# Mutating a minibinder against a Gcp-like domain

The target is a Gcp-like domain-containing protein from the Patescibacteria group.

Target sequence: MKALAILAQDINRLTVGWVEDGGLVRETEFASGPESCLSSIDRFLKEQGRSIDEAEAVLVVNGPGAFTAIRASTTLANAIAFARSIPVHTAENPTRLPLRELVAAGAFRPGNGYAVPVYDRPPHITLPKRV

Starting minibinder: MSVVEKFESLVENFEKNASPEERRIQRKVEKSAKTWSEIDDEELLEFFKDHVEEYDEYKDSPLGKAHFYFVVVLYREAKKRGLL

Folding the sequences together gives this model.
């Protein structure tokens, strides 16, 4: 199975990878924001001499992470998958493992047909009584 | 004609002429993107304008359709808020 992989949990860093048969073939980390997610994917594929037409799935880390980064990458992953009629597989990555470790662990799993974002939460917890 | 007005024309054409399959894909993308209602106005507008300016670059690639569907989500959310 050939797949495009996307890991964008922070607003200034994006990793794009190519996976074949459960193994990471290539990855590139871009120092780019959520607005550049599509252009980074396009550059990655072109530099590999690949087309998105070769992908049989899209793998995306759906969080937790920065709101804009997760929202943009998951929405784009879903749009690519829907336009290509291929599945989206997701992995939650709370411990911020690198893409290679997620792929090696088989962390990406089928969802309900599309990626659902998981965001970072504020660390503050308000207790019911403040006496 | 502004880049936003050009994109508005593309959306109007899409709404009139899209195939049943293209419409189904757009609805799936929009359903998957409901969290964009949570973004503030300034960030939404900036994101939309950045992406609509890049549209011509990707429109003829295999990623072009995915890009269009994504920008339509941003466009429709901005229109709903009265920002466009």
């Amino acid at each position: 199975m050939k797949a495009l992989a996307i890991l964008a949990q922070d607003i200034n860093r994006l990793t794009v990878g190519w996976v074949e048969d459960g193994g990471l073939v290539r990855e590139t980390e871009f120092a780019s924001g959520p607005e550049s997610c599509l252009s980074s994917i396009d550059r990655f594929l072109k530099e590999q001499g690949r087309s998105i037409d070769e992908a049989e799935a899209v793998l995306v880390v759906n969080g937790p992470g920065a709101f804009t980064a997760i929202r943009a990458s998951t929405t784009l992953a879903n749009a690519i998958a829907f336009a290509r009629s291929i599945p989206v597989h997701t992995a939650e990555n709370p411990t911020r493992l690198p893409l290679r470790e997620l792929v090696a662990a088989g962390a990406f799993r089928p969802g309900n047909g599309y990626a659902v974002p998981v965001y970072d939460r504020p660390p503050h917890i308000t207790l019911p009584k403040r006496v | 004609m502004s880049v936003v007005e050009k994109f508005e024309s593309l959306v109007e054409n899409f709404e009139k002429n899209a195939s049943p399959e293209e419409r189904r894909i757009q609805r799936k993308v929009e359903k998957s993107a409901k969290t964009w209602s949570e973004i503030d106005d300034e960030e939404l507008l900036e994101f939309f304008k950045d992406h609509v300016e890049e549209y011509d670059e990707y429109k003829d690639s295999p990623l072009g359709k995915a890009h269009f569907y994504f920008v339509v989500v941003l466009y429709r959310e901005a229109k709903k808020r009265g920002l466009l």

All structures and outcomes here come from computational prediction of the binding interface, and none has been measured.

## E21K + A33E + F70Y

In the starting binder, E21 has no lasting target contact, A33 grazes the target's T75, and F70 rests against that same threonine. Predicted affinity falls sharply. Y70 keeps the contact, while E33 meets target R71 and hydrogen bonds to T75. However, binder W36 loses its bond to T75, E38 its salt bridge to target R71, and E43 its bond to target T68. The glutamate may be competing with established partners.

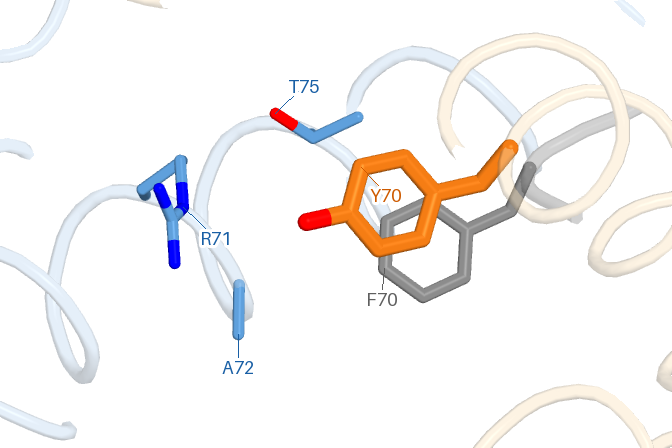
F70Y beside target R71, A72 and T75, with the old side chain gray, the new one orange and target residues blue. The close-ups each come from a single predicted structure, whose polar contacts are dashed; the discussion ignores those that don't recur across predictions.

## E38P + F47Y + Y69A

Binder E38 pairs with target R71, F47 lies across target P34, E35, T68 and A72, and Y69 covers target A83. The variant suffers a large fall in predicted affinity. P38 and A69 make no stable contact, and Y47 meets R71 instead of the old patch. Any of these losses could matter, and proline may also distort helix 2.

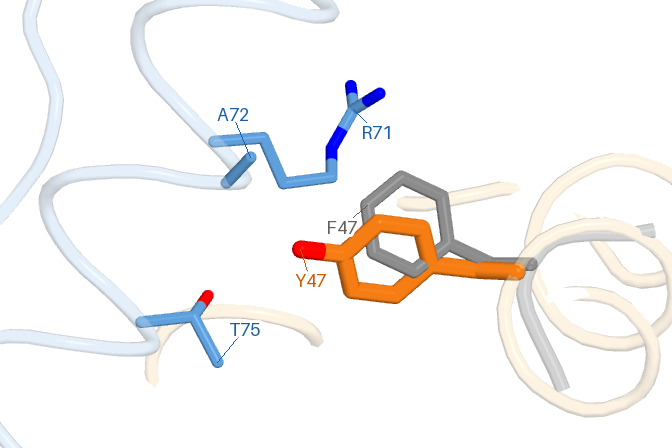
F47Y near target R71, A72 and T75, with the old binder superposed on the new pose.

## I25M + A33G

On binder helix 2, I25 touches target F82 and A83, and A33 skims T75. Predicted affinity drops steeply. M25 retains only F82, and G33 leaves the interface. These contact changes look too small to explain the drop; a mid-helix glycine may add a cost in stability.

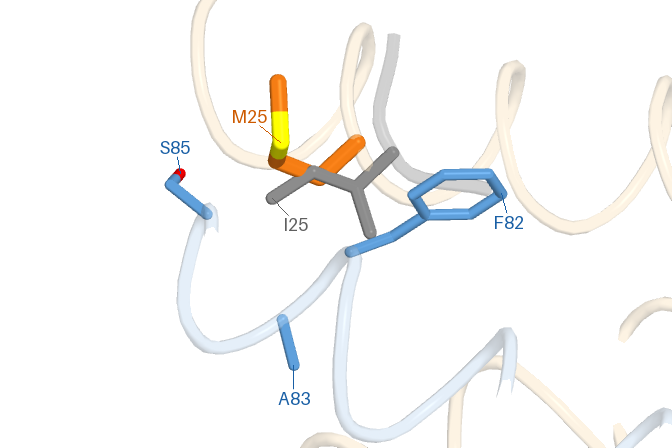
I25M with target F82, A83 and S85.

## E38R + F47Q + E54M

This variant replaces the binder's E38 salt bridge to target R71, the F47 ring over the P34 patch, and E54, which only brushes target E35. Predicted affinity falls heavily, and the binder cannot be placed reliably. Plausibly, R38 repels R71 and glutamine is a poor substitute for an aromatic surface.

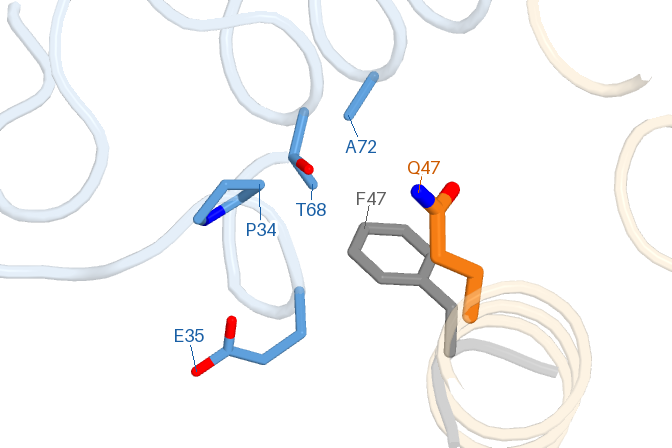
F47Q near target P34, E35, T68 and A72, with the variant superposed on the earlier pose.

## I25V + E54D

Both mutations shorten a binder side chain: I25, against target F82 and A83, and E54, at the fringe of target E35. Predicted affinity rises, making this the best design so far. V25 keeps F82, while D54 has no persistent contact. No new interaction explains the gain, though withdrawing a carboxylate from E35 might ease repulsion.

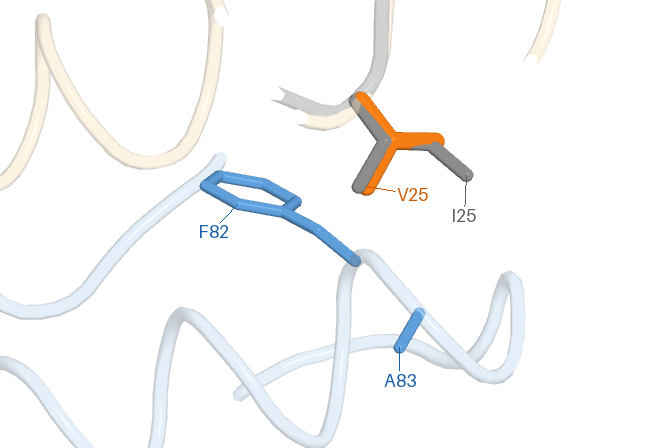
I25V beside target F82 and A83.

## Y58N + A66G

Binder Y58 spans target L38, S39 and D42, and A66 sits against target A79 and I80. Relative to the I25V + E54D design, predicted affinity is much lower. N58 reaches only S39, and G66 hardly meets the surface. New hydrogen bonds from binder H51 and D54 apparently cannot make up for the lost packing.

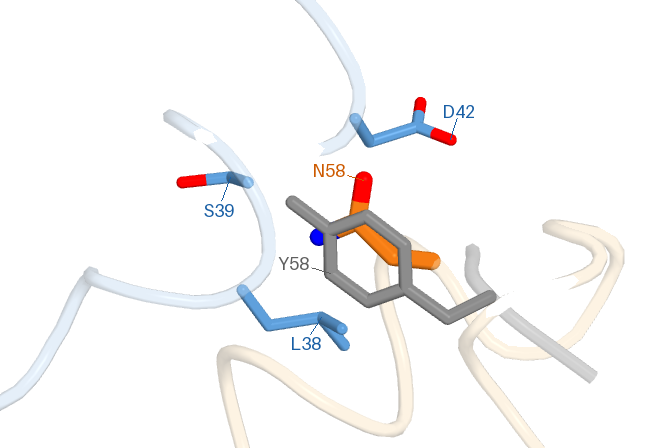
Y58N with target L38, S39 and D42.

## L63F + A66E

On binder helix 4, L63 nestles among target L38, D42, I52 and I80, next to the contact of A66 with A79 and I80. A large fall in predicted affinity follows, with no trustworthy binding geometry. A rigid ring may overfill the leucine's pocket, and a glutamate would be costly to bury against nonpolar side chains.

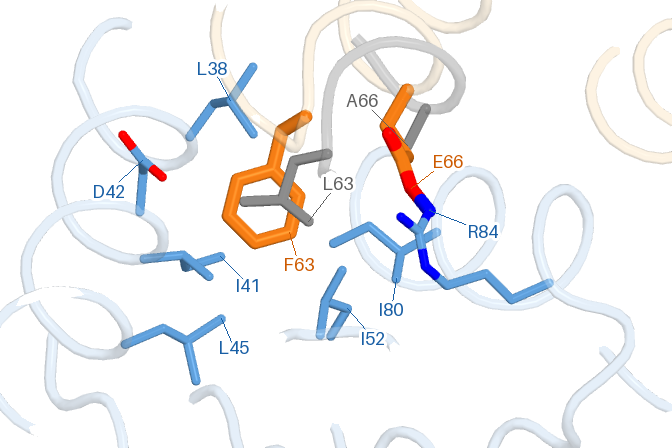
L63F and A66E amid target L38, I41, D42, L45, I52, I80 and R84.

## W36D + Y58H

Binder W36 lies against target R71, A72 and T75, hydrogen bonding to the last, while Y58 covers L38, S39 and D42. Predicted affinity falls a long way. D36 holds nothing consistently, H58 keeps only S39, and the binder shifts, breaking its E38 salt bridge. The two large aromatics probably help hold it in register.

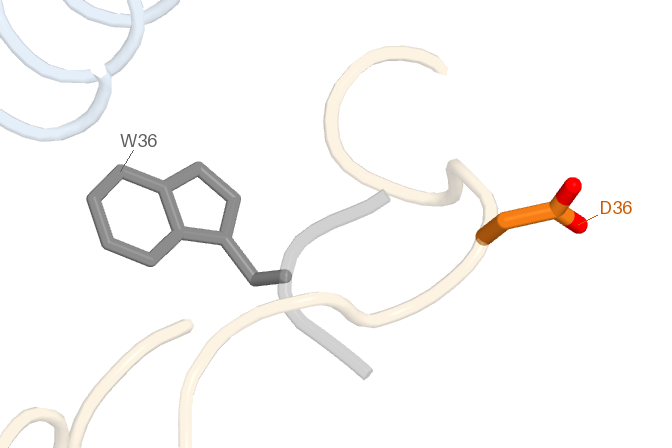
W36D, with the old binder superposed on the new pose and no target residue near enough to draw.

## V29A + H67F + F70A

Binder V29 contacts target A79 and F82, H67 contacts L38, and F70 contacts T75. The result is a steep fall in predicted affinity. F67 adds target L76, but A29 gives up A79, A70 is nearly out of reach, and binder W36 loses its hydrogen bond. The alanines likely leave the target's helix poorly covered.

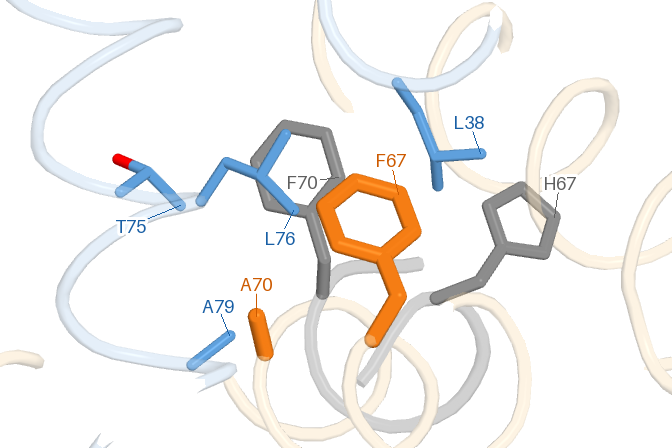
H67F and F70A with target L38, T75, L76 and A79.

## D40P + Y58N + A66G

Binder D40 lies in a loop with no regular target partner; Y58 rests on target L38, S39 and D42, and A66 on A79 and I80. Predicted affinity drops substantially. P40 stays off the target, and N58 and G66 make only glancing contacts. As in the earlier variant with this pair, lost packing is the likely cause.

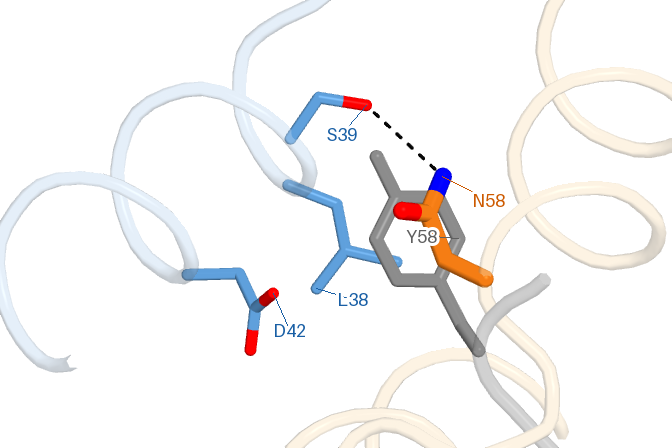
Y58N beside target L38, S39 and D42.

## D40P + D50M + H67F

Alongside the binder's loop residue D40, this variant changes D50, which grazes target E35, and H67, which touches target L38. Here predicted affinity falls markedly. P40 remains unengaged, M50 settles against E35, and F67 reaches L38 and L76. Yet binder F47 loses E35, Y58 loses L38 and A66 loses A79, so the added bulk may be displacing existing contacts.

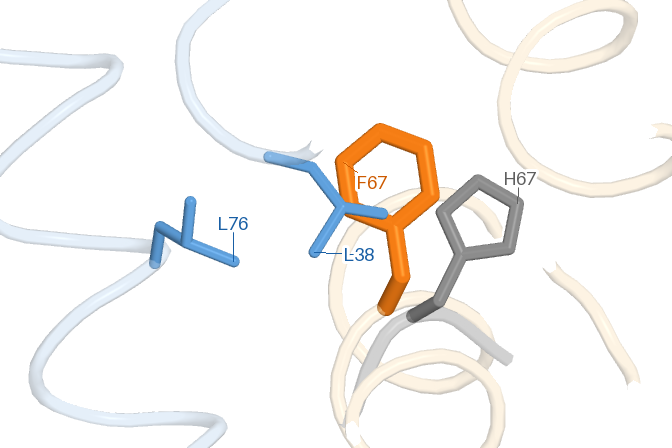
H67F with target L38 and L76.

## G64A + H67F

Binder G64 has no consistent contact, and H67 leans on target L38. Predicted affinity is essentially unchanged, so I25V + E54D remains the best design so far. A64 stays clear of the target, F67 keeps L38, and binder F70 picks up target L76. Phenylalanine evidently can fit at 67, without a clear benefit.

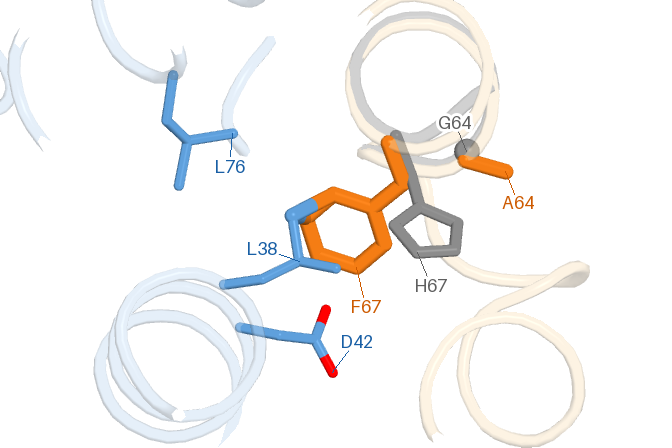
H67F and G64A near target L38, D42 and L76.

## V29I + I39W + F47Y

Binder V29 meets target A79 and F82, I39 skims R71, and F47 occupies the patch around P34 and A72. Predicted affinity falls considerably. W39 lies against R71, but I29 retains only F82 and Y47 only A72. Both F47Y variants lose most of that patch, suggesting that it accommodates a hydroxyl poorly.

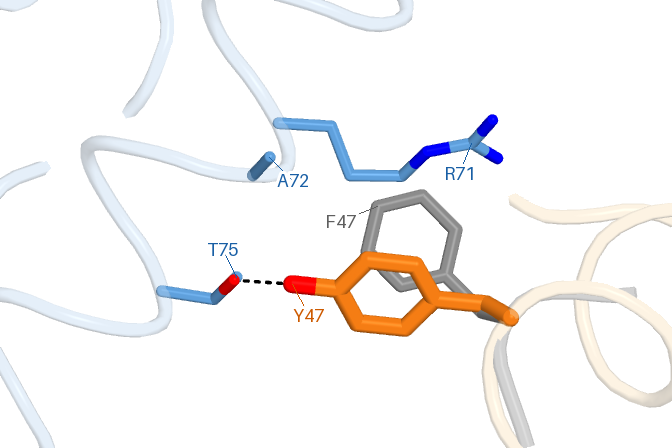
F47Y near target R71, A72 and T75, with the old binder overlaid on the new pose.

## E43N + L63Y

Binder E43 hydrogen bonds to target T68, and L63 fills the pocket between target L38, I52 and I80. Predicted affinity plunges, and the model finds no dependable placement. Asparagine may be too short for T68. Both aromatic replacements of L63 accompany an uncertain complex, which points to a shape limit, although neither is tested alone.

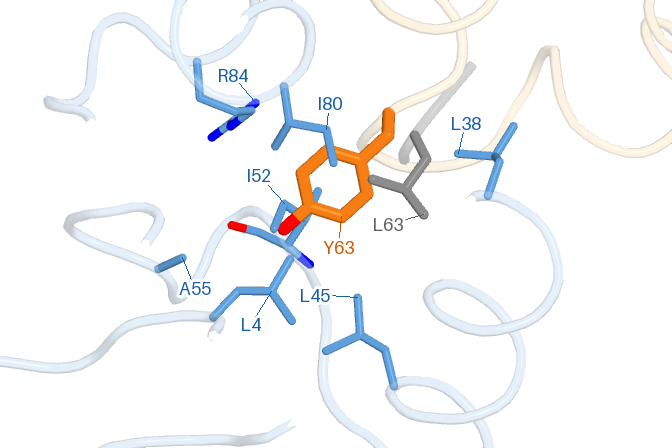
L63Y among target L4, L38, L45, I52, A55, I80 and R84, with the variant overlaid on the earlier pose.

## D50M + H51Q + A66G

Binder D50 brushes target E35, H51 rests against it, and A66 contacts target A79 and I80. Predicted affinity rises, and all three mutations join I25V + E54D in the best design so far.

M50 lies along E35, Q51 hydrogen bonds to its backbone, and G66 makes only faint contacts. Binder S32 gains a hydrogen bond to target N78, and F70 gains target L76. Removing an acid beside E35 may help, and glycine may let helix 4 settle differently. D50M and A66G have both appeared in weaker variants, so the credit belongs to the combination. G66 being tolerated here also casts suspicion on Y58N in the earlier losses.

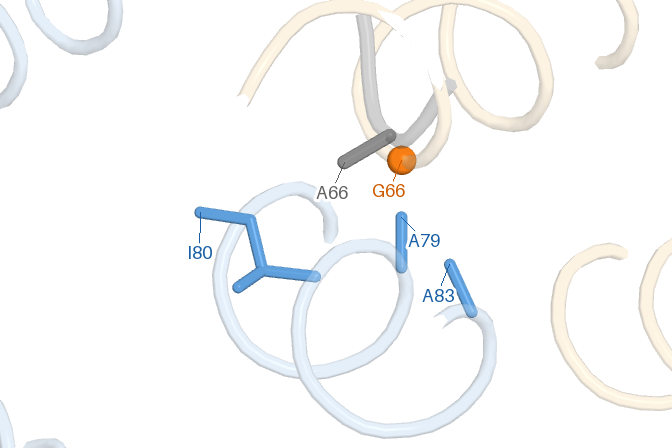
A66G facing target A79, I80 and A83.

## N13Y + H67F

N13, on binder helix 1, makes no lasting target contact, while H67 touches target L38. Against the updated design, predicted affinity falls. Y13 stays outside the interface, and F67 extends to target L76. The contacts do not account for the decline, but again a larger nonpolar surface at 67 brings no gain.

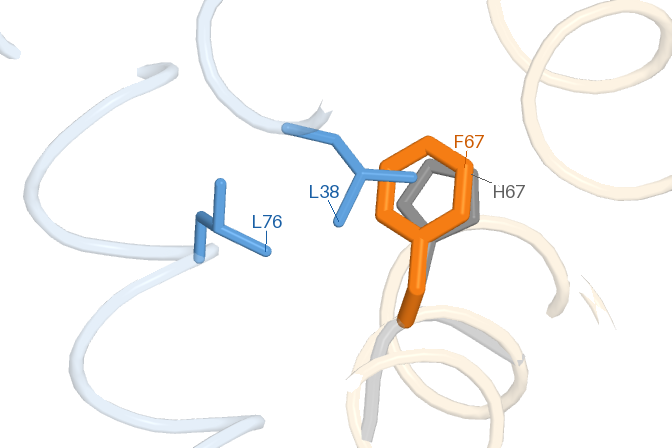
H67F beside target L38 and L76.

## T35Y + W36E + L63M

Binder T35 makes a backbone hydrogen bond to target R71 and also bonds to Y119. W36 engages target R71, A72 and T75, and L63 occupies its pocket. The fall in predicted affinity is large. Y35 turns to target T75 and P117, E36 forms a salt bridge with R71, and M63 keeps the pocket while adding L45. The binder shifts and its S32 loses target N78, suggesting that the new bonds cannot replace the original anchoring of helix 2.

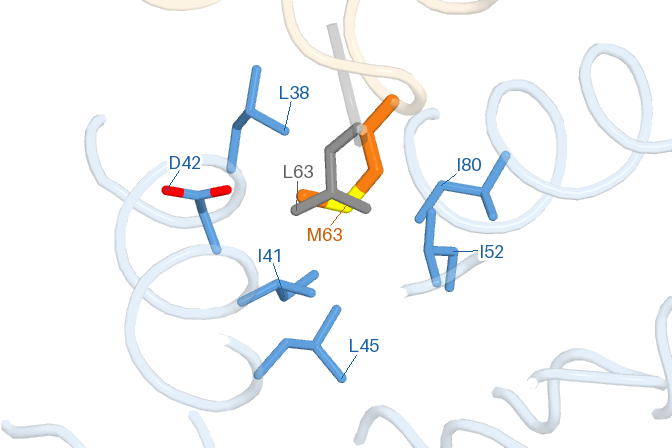
L63M among target L38, I41, D42, L45, I52 and I80.

## V29I + F47L

Binder V29 sits against target A79 and F82, and F47 against P34, E35 and A72. Predicted affinity comes out far lower. I29 preserves both contacts, but L47 keeps only E35, and binder S61 loses a hydrogen bond to target D42. Leucine probably lacks the breadth for this patch, though V29I may contribute too.

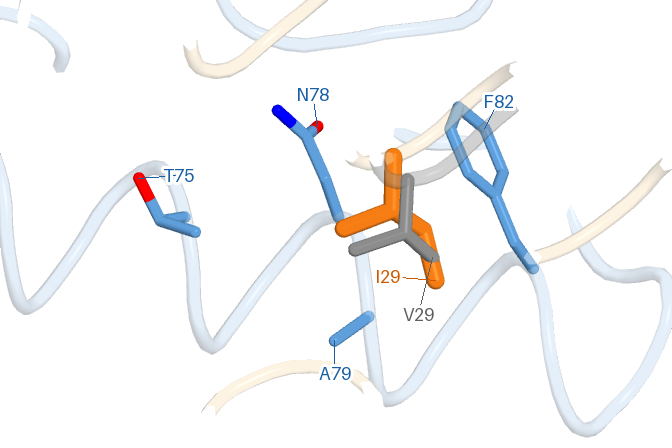
V29I with target T75, N78, A79 and F82.

## S9K + D40P

Neither binder S9, on helix 1, nor D40, in the loop, has a stable target contact. Predicted affinity stays about level, and the mutations are not kept. K9 and P40 likewise stay off the target, which suggests that the earlier losses involving D40P came mainly from the accompanying mutations.

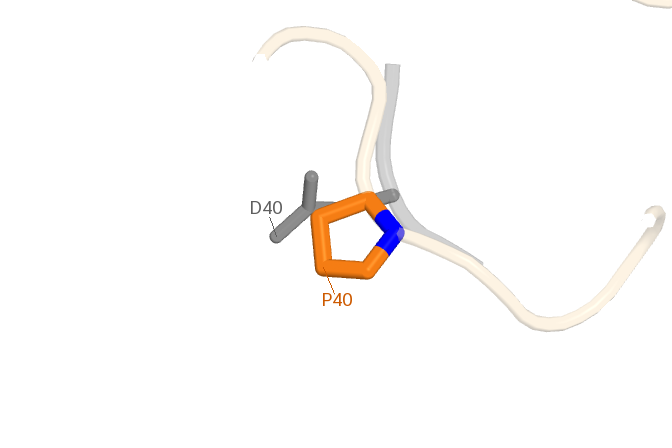
D40P, with no target residue near enough to draw.

## The final design

The best design overall carries I25V + D50M + H51Q + E54D + A66G. Its interface is confidently modelled, and its predicted affinity is far above that of the starting binder.

Final sequence: MSVVEKFESLVENFEKNASPEERRVQRKVEKSAKTWSEIDDEELLEFFKMQVEDYDEYKDSPLGKGHFYFVVVLYREAKKRGLL

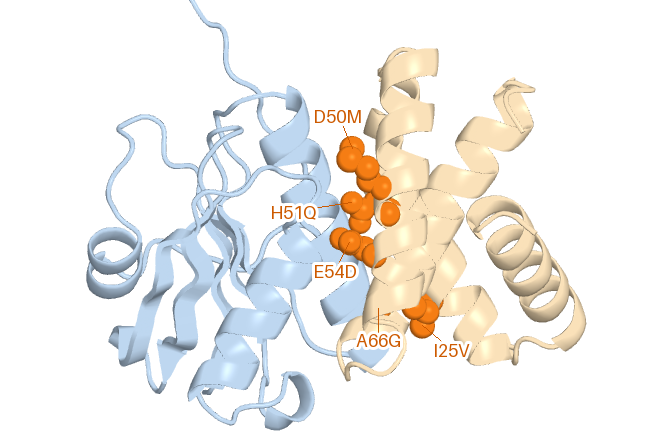
The final complex, with the target pale blue, the binder pale orange and side chains that differ from the start as orange spheres.

## What this target wants from a binder

Because mutations come in groups, preferences at single positions are inferences. The predictions favor leucine at binder position 63, in the pocket lined by target L38, I41, I52 and I80. They favor broad aromatics nearby: binder F47 over target P34, E35 and A72, Y58 over L38, S39 and D42, and F70 over T75 and L76. Compact valines at binder 25 and 29 suit target F82.

Polar contacts appear to set the register. Binder W36 both covers the target's helix and bonds to its T75, while binder S32, T35, E38 and E43 pair with target N78, Y119, R71 and T68, respectively. Beside target E35, the predictions favor neutral M50 and Q51, together with G66 facing target A79 and I80.

They disfavor aromatics at binder 63, acids at 36 or 66, smaller polar residues at 58, replacing F47 and giving up the E38 salt bridge. Extra contacts, such as those of binder F67, offer no predicted advantage in themselves, especially when they come at the expense of these anchors.